# Fitting a minibinder to a shallow site on a Lysobacter diphosphokinase

Threonine, alanine and proline offer a binder little to grip: their side chains are small, and only threonine's can form hydrogen bonds. Such residues, mixed with a few larger nonpolar and charged ones, made up much of this site on 2-amino-4-hydroxy-6-hydroxymethyldihydropteridine diphosphokinase from an unclassified Lysobacter. The problem was to cover them closely while satisfying the polar groups between them.

Target sequence: MTPATSGAEDTGAAEHALVIGSNRRRAANMRHARRRLQEHFEVMDCAPARRTRDGDGARYLNAAVRVRSALPPTALRTILHAIEDETGRARGDAAVTLDIDLVASRDAQGRVQAHKPDDLQRDYVRELLAQIGFDPM

Starting binder, 64 residues: SEAVEAVYELMRELYAHAAKHGKGEQVLKVIEEIKAKMKKSDGKNARRLMLLLIRLFSRVMRSP

Computed backbone of the complex, before any changes:
């Protein structure tokens, strides 16, 4: 073990911007998502949910959450998918019980990784991230 | 087969991440334990083992 590398002691923790969406049993599934995220991660900020509509007019609730975790993105997404599955999410169904996207991360040095760069260009995503104090730069 | 491939891909990413933070050797031990369990079950419990892998990885990364 090399003793001199201070970055090795930082655990690799980063902050992650998550965007939650639901168009079926929206309030209950939003509460479920927030509870499960608190159980898996350190929640740094969580904004109130907003009503939105998709291109087909379906009514959604969306919210952003900022969490801290040392998990790399693939492992983090594995947990998010497990939480989605707990709501009975059905592939190909117009009903979206729960969708939790990892859109961006910021490491301990302030460097940003955009996981969903197209999503980060959408106005409603930018507004949600602003509510949780996450500047994707 | 896709589930098994996903576990191996995750293992490579977790090892690379841990090695970058000075914890490659500890995470490799976790990875080898999960590989053994996956061989014993012929990959049938890949989803459960993936979640266990992540939990054990998190414990390693939080340790001093």
């Amino acid at each position: 073990m090399t003793p001199a590398t201070s970055g090795a002691e930082d655990t690799g923790a980063a902050e992650h911007a998550l965007v939650i969406g639901s168009n079926r049993r929206r309030a209950a599934n939003m509460r479920h998502a927030r509870r499960r995220l608190q159980e898996h991660f350190e929640v740094m900020d969580c904004a109130p949910a907003r009503r939105t509509r998709d291109g087909d007019g379906a009514r959604y609730l969306n919210a952003a959450v900022r969490v801290r975790s040392a998990l790399p993105p693939t492992a983090l997404r594995t947990i998010l998918h497990a939480i989605e599955d707990e709501t009975g999410r059905a592939r190909g169904d117009a009903a979206v019980t729960l969708d939790i996207d990892l859109v961006a991360s910021r490491d301990a040095q302030g460097r940003v990784q955009a996981h969903k760069p197209d999503d980060l260009q959408r106005d409603y995503v930018r507004e949600l991230l602003a509510q949780i104090g996450f500047d994707p730069m | 087969s896709e589930a098994v491939e996903a576990v191996y891909e995750l293992m490579r990413e977790l090892y690379a991440h841990a090695a970058k933070h000075g914890k490659g050797e500890q995470v490799l031990k976790v990875i080898e334990e999960i590989k053994a369990k996956m061989k014993k079950s012929d990959g049938k419990n890949a989803r459960r083992l993936m979640l266990l892998l992540i939990r054990l990885f998190s414990r390693v990364m939080r340790s001093p």

All structures, and all judgments of whether binding rose, fell or held, were computed rather than measured.

The site comprised a target helix bearing T74 through D85 and loop residues including A70, L71 and P72. The binder met it with helices 1 and 3. Each mutant was made from the parent sequence, meaning the best design up to that point, and compared with it.

## Helix 3 and the turn into helix 2

Introducing G22E/F57Q was predicted to weaken binding. Binder F57 had packed against target L71 and P72, while G22, in a loop, had no steady contact. The mutant could not be placed confidently. Losing an aromatic ring or a flexible glycine might each have been responsible.

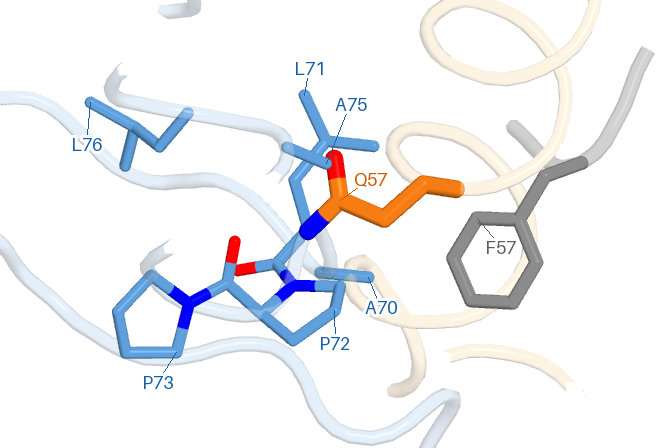
F57Q overlaid on the parent's pose near target L71 and P72, with the old side chain gray, the new one orange and target residues blue. These views use one predicted model apiece and draw its polar contacts as dashes; a bond that most other predictions lack is treated as absent in the text.

For R47L/I54R, predicted binding persisted at about the same strength, and the parent sequence was kept. Binder R47 had formed a salt bridge with target D85, and I54 had nestled among target L71, A75, T78 and I79. The mutant bound in a different pose: L47 touched target E86, while R54 lay against target H40, L71 and I79 and hydrogen-bonded to the H40 backbone. The tie therefore did not show that arginine suited the original arrangement.

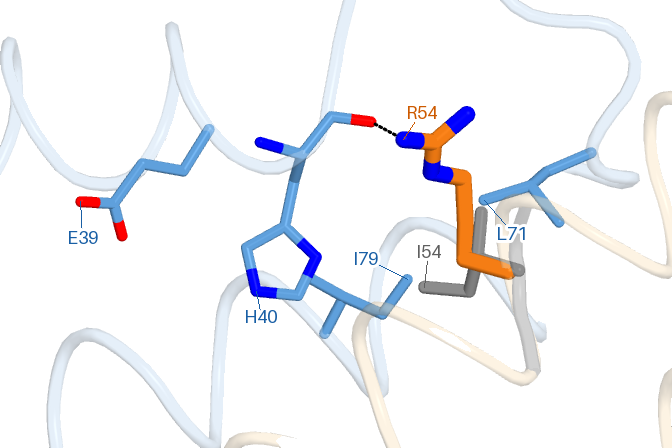
I54R with target H40, L71 and I79, the old binder overlaid on the new pose.

Relative to the parent sequence, I54V/M61S was modelled as a poorer binder, with no reliable pose. Valine shortened the side chain amid those four target residues, and serine replaced a methionine that had touched target T11. Both removed nonpolar surface, but their effects could not be separated.

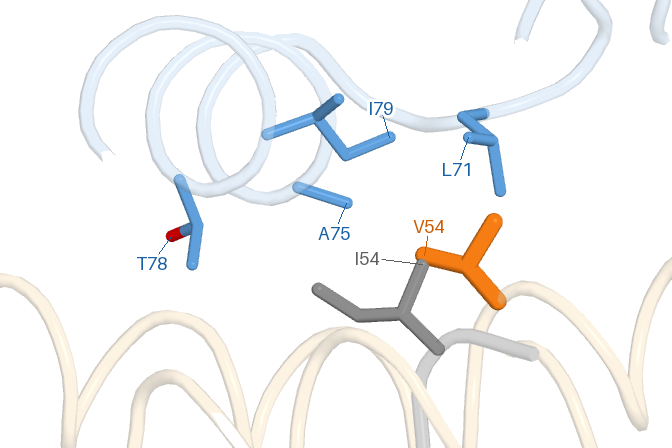
I54V with target L71, A75, T78 and I79.

K23L gave a worse binder in the prediction, without a dependable placement. Binder K23, in helix 2, had no steady target contact, so the contacts did not explain the decline.

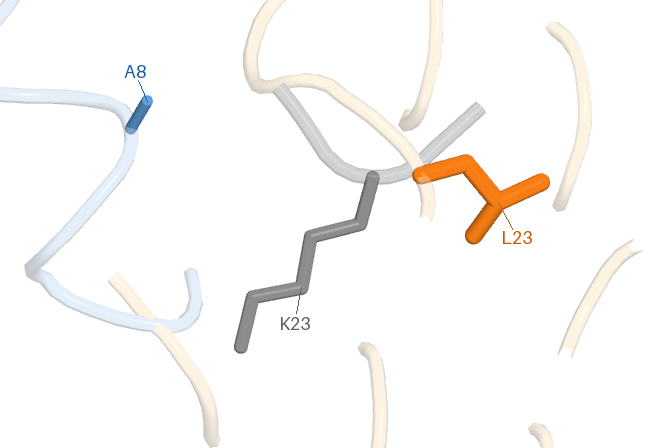
K23L overlaid on the parent's pose near target A8.

## Helix 1 against the target's loop and helix start

With L10W introduced, binding was expected to weaken. Binder L10 had rested on target T74 and A75, and no trustworthy pose emerged for tryptophan. Its double ring may have been too bulky where the two helices met.

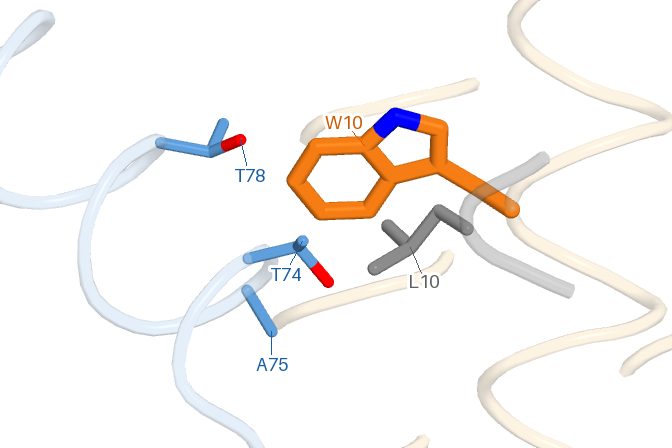
L10W with target T74, A75 and T78.

For L10F, computed binding strength shrank, and the pose was again uncertain. Even a single rigid ring apparently could not reproduce leucine's fit on target T74 and A75.

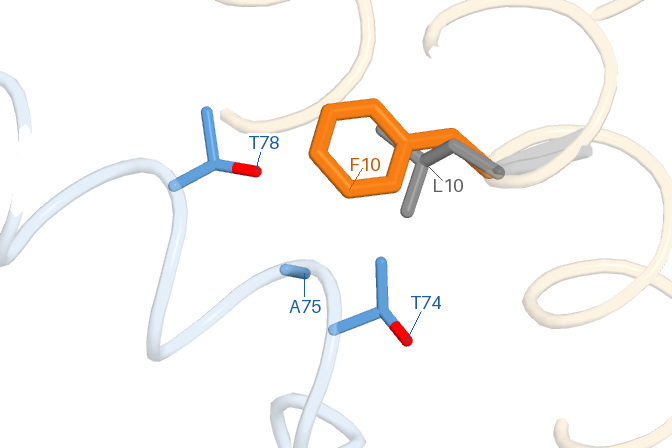
L10F overlaid on the parent's pose near target T74, A75 and T78.

H17Q made a better predicted binder and became the parent sequence. Histidine had hydrogen-bonded to the backbone of target A70 and touched target P72. Glutamine kept the bond but gave up the proline contact, while binder L51 gained contact with target T78. The flexible amide perhaps let the helices settle more comfortably.

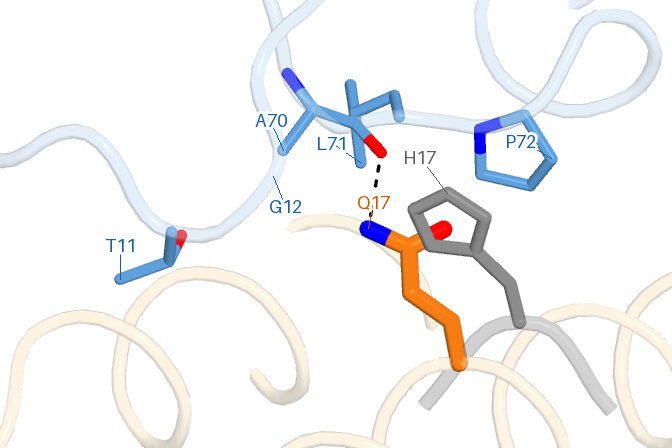
H17Q with target A70, L71 and P72.

E13R gave a far worse binder by prediction, with no convincing pose. Binder E13 had packed on target P72 and hydrogen-bonded to target T74. The start of a helix exposes backbone NH groups and generally welcomes negative charge, so a long, positive hydrogen-bond donor was probably a poor partner here.

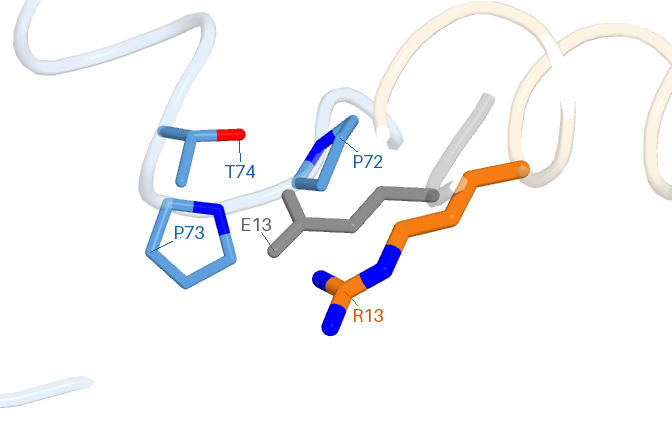
E13R with target P72, P73 and T74.

## Both helices around target T74 and A75

Introducing I54A was predicted to weaken binding. Of isoleucine's four target partners, alanine retained only L71. The pose shifted: binder L10 left target T74 and A75, and E13 lost target P72, while binder A6 reached target T74 and E9 engaged both P72 and T74. Isoleucine's bulk seemed to have held the helices in register.

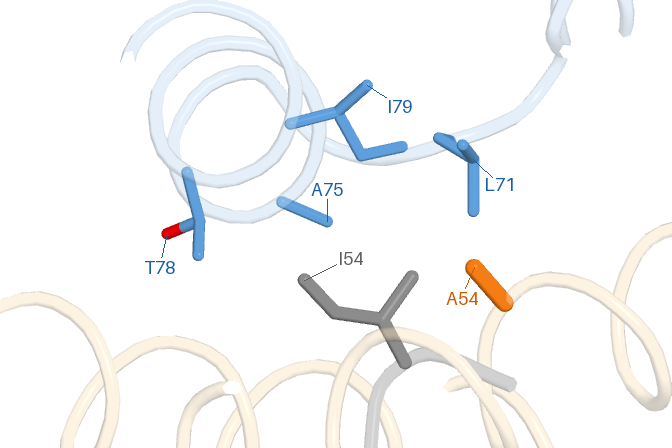
I54A with target L71, A75, T78 and I79.

For L10V, modelled binding stayed about level, and leucine was retained. Valine touched target P72 as well as T74 and A75, and binder Q17 gained packing on target A70. However, binder E13 lost its hydrogen bond to target T74, and I54 lost target T78. These gains and losses may have cancelled.

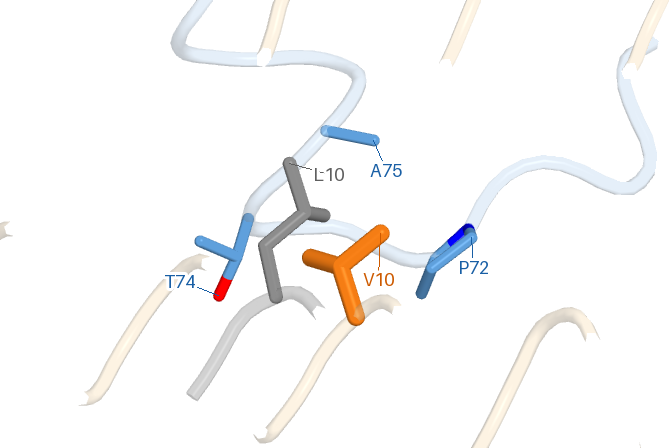
L10V with target P72, T74 and A75.

Relative to the parent sequence, E13D was a better binder in the model and was carried forward. Aspartate preserved the packing on target P72 and the hydrogen bond to target T74, though binder L51 lost target T78. The contacts alone did not explain the gain; a shorter acid may have paid less in flexibility for the same bond.

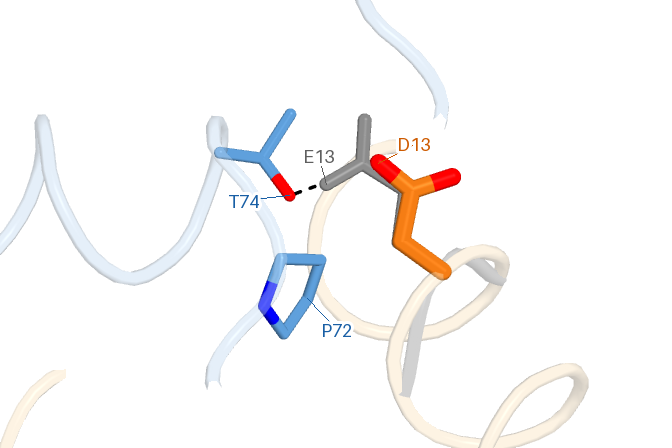
E13D with target P72 and T74, the old binder overlaid on the new pose.

## The ends of helix 3 and their neighbors on helix 1

F57Q alone gave a far worse predicted binder that could not be positioned reliably. Binder F57 had covered target L71, and a smaller polar amide was presumably a poor substitute against leucine. This replacement could thus have accounted for the earlier G22E/F57Q result, though G22E was never tested separately.

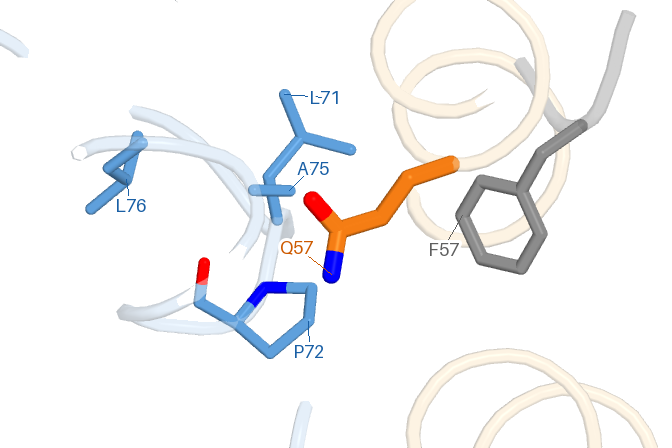
F57Q overlaid on the parent's pose near target L71, P72 and A75.

When L10V was introduced into the parent now carrying D13, binding was computed to weaken. Valine only grazed target T74, A75 and T78. Binder Q17 gained a hydrogen bond to the target G12 backbone and M61 reached target A70, but binder R47 lost its salt bridge to target D85. Valine's shorter reach, tolerated alongside E13, apparently suited this background less well.

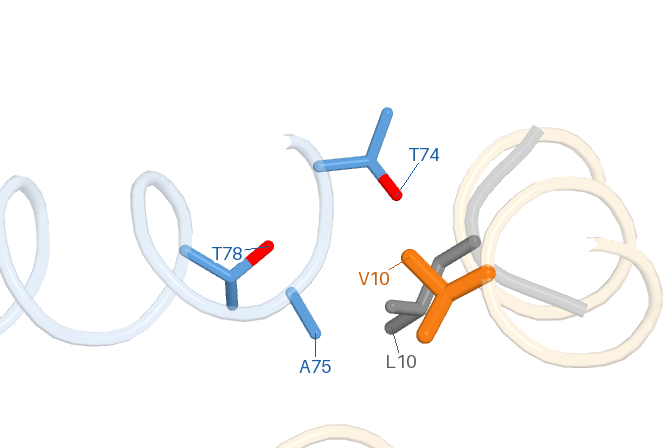
L10V with target T74, A75 and T78.

For R47E/L51Y, predicted binding strength fell. Binder R47 had packed on target H81, hydrogen-bonded to its backbone and paired with target D85; glutamate made no steady contact. Tyrosine at binder position 51 touched target T78 and A82, where leucine had touched I79 and A82. The pose shifted, bringing binder Q17 to the target G12 backbone and M61 to target A70. Repulsion from D85 was plausible, but the larger ring could also have contributed.

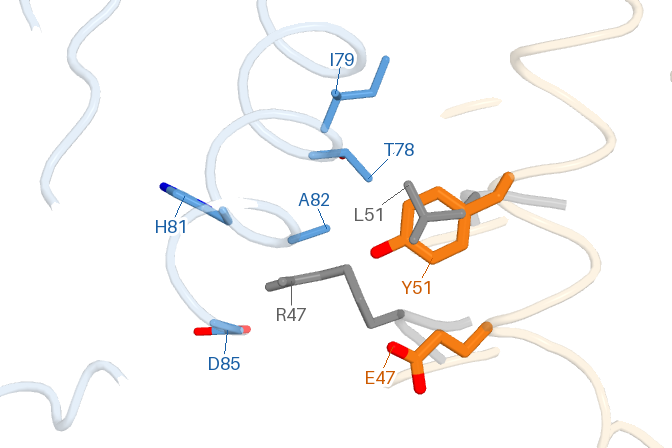
R47E/L51Y with target T78, I79, H81, A82 and D85.

A6K/F57Y made a better binder in the prediction and became the parent sequence. Neither alanine nor lysine at binder position 6 contacted the target steadily, and Y57 packed on target L71 as phenylalanine had. The aromatic contact survived, but nothing in the contacts explained the gain or assigned it to either replacement.

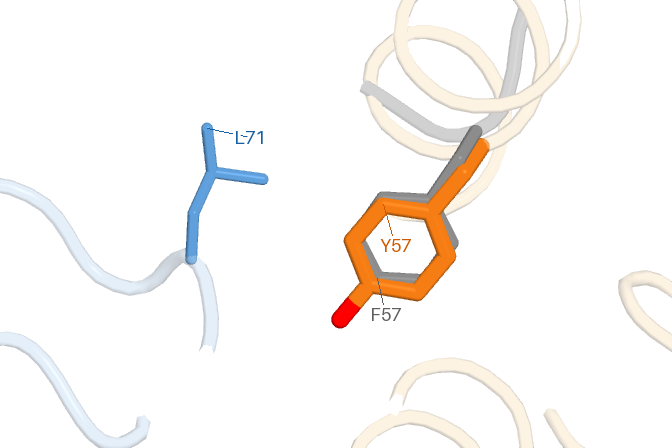
F57Y with target L71.

L10V/L51F gave a worse modelled binder. Valine again only brushed target T74, A75 and T78, while F51 added target T78 to leucine's partners, I79 and A82. Binder Q17 and H21 gained contacts with target G12, and Y57 hydrogen-bonded to the target A70 backbone, but binder D13 lost its packing on target T74. Since L10V had already been unfavorable alongside D13, phenylalanine could not be blamed on this evidence.

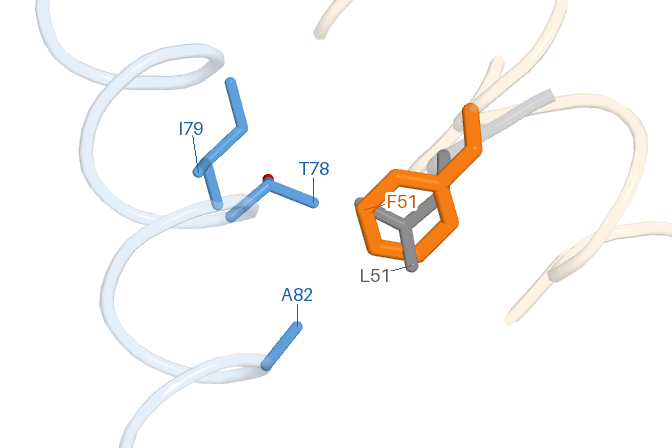
L51F with target T78, I79 and A82.

## Helix 1 facing target P72 and T74

With D13L introduced, binding was expected to weaken greatly. Aspartate had packed on target P72 and T74 and hydrogen-bonded to T74. Leucine lay against target T74 and A75 in a different pose. Its side chain could not form that bond, and nonpolar contact apparently did not compensate.

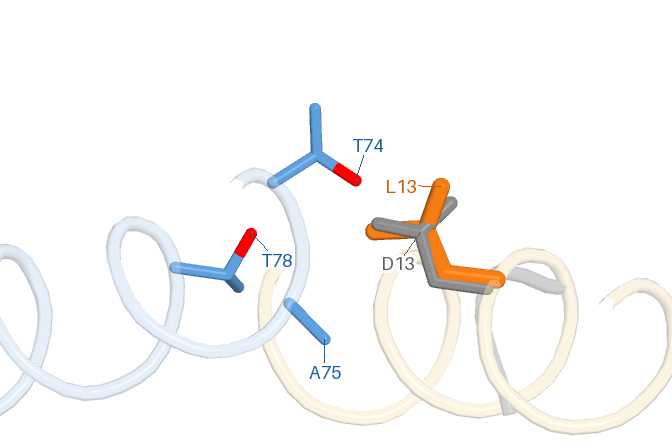
D13L with target T74, A75 and T78, the old binder overlaid on the new pose.

For L10P/D13L, computed binding strength dropped sharply, and no credible pose was found. Besides removing the acid that bonded to target T74, this mutant replaced the leucine on target T74 and A75 with proline, which tends to disrupt helices. D13L alone had already caused a large decline, so proline's share remained unknown.

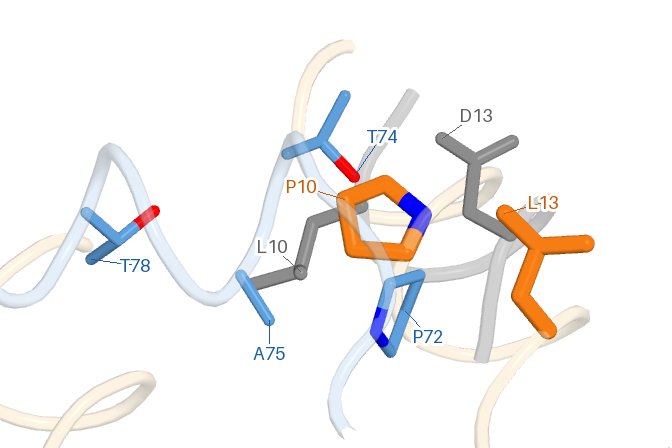
L10P/D13L with target P72, T74, A75 and T78.

## What the target asked of a binder

The best design carried A6K/E13D/H17Q/F57Y. It was predicted to bind far better than the starting binder, with a confidently modelled interface.

Final binder: SEAVEKVYELMRDLYAQAAKHGKGEQVLKVIEEIKAKMKKSDGKNARRLMLLLIRLYSRVMRSP

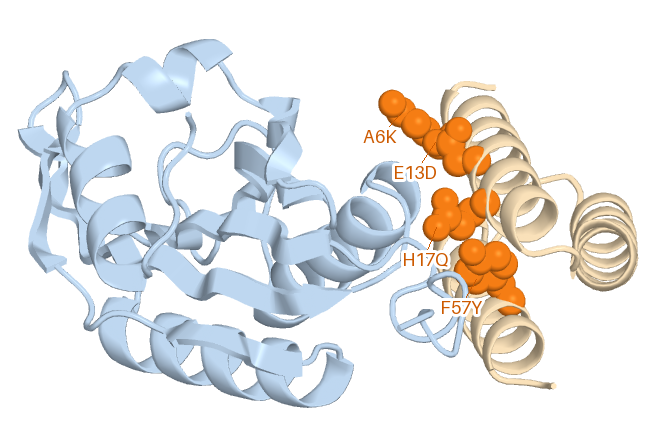
The final complex, with the target pale blue, the binder pale orange and side chains differing from the start as orange spheres.

The predictions favored a nonpolar center flanked by polar anchors. Binder I54 spanned target L71, A75, T78 and I79, supported by M50 and L51 along the target helix and L14 on target P72. Binder position 57 favored an aromatic ring over target L71. At binder position 10, leucine was the most dependable fit on target T74 and A75.

On one flank, the predictions favored an acid at binder position 13, preferably aspartate, hydrogen-bonded to target T74. Glutamine was preferred to histidine at binder position 17, although it made no steady contact in the final model. On the other flank, binder R47 paired with target D85, though its contribution was never isolated.

The predictions argued against aromatic bulk at binder position 10, arginine or leucine at 13, alanine at 54 and glutamine at 57. They also advised caution with valine at 10, whose effect depended on the background, and with leucine at 23, which lowered predicted binding from outside the interface.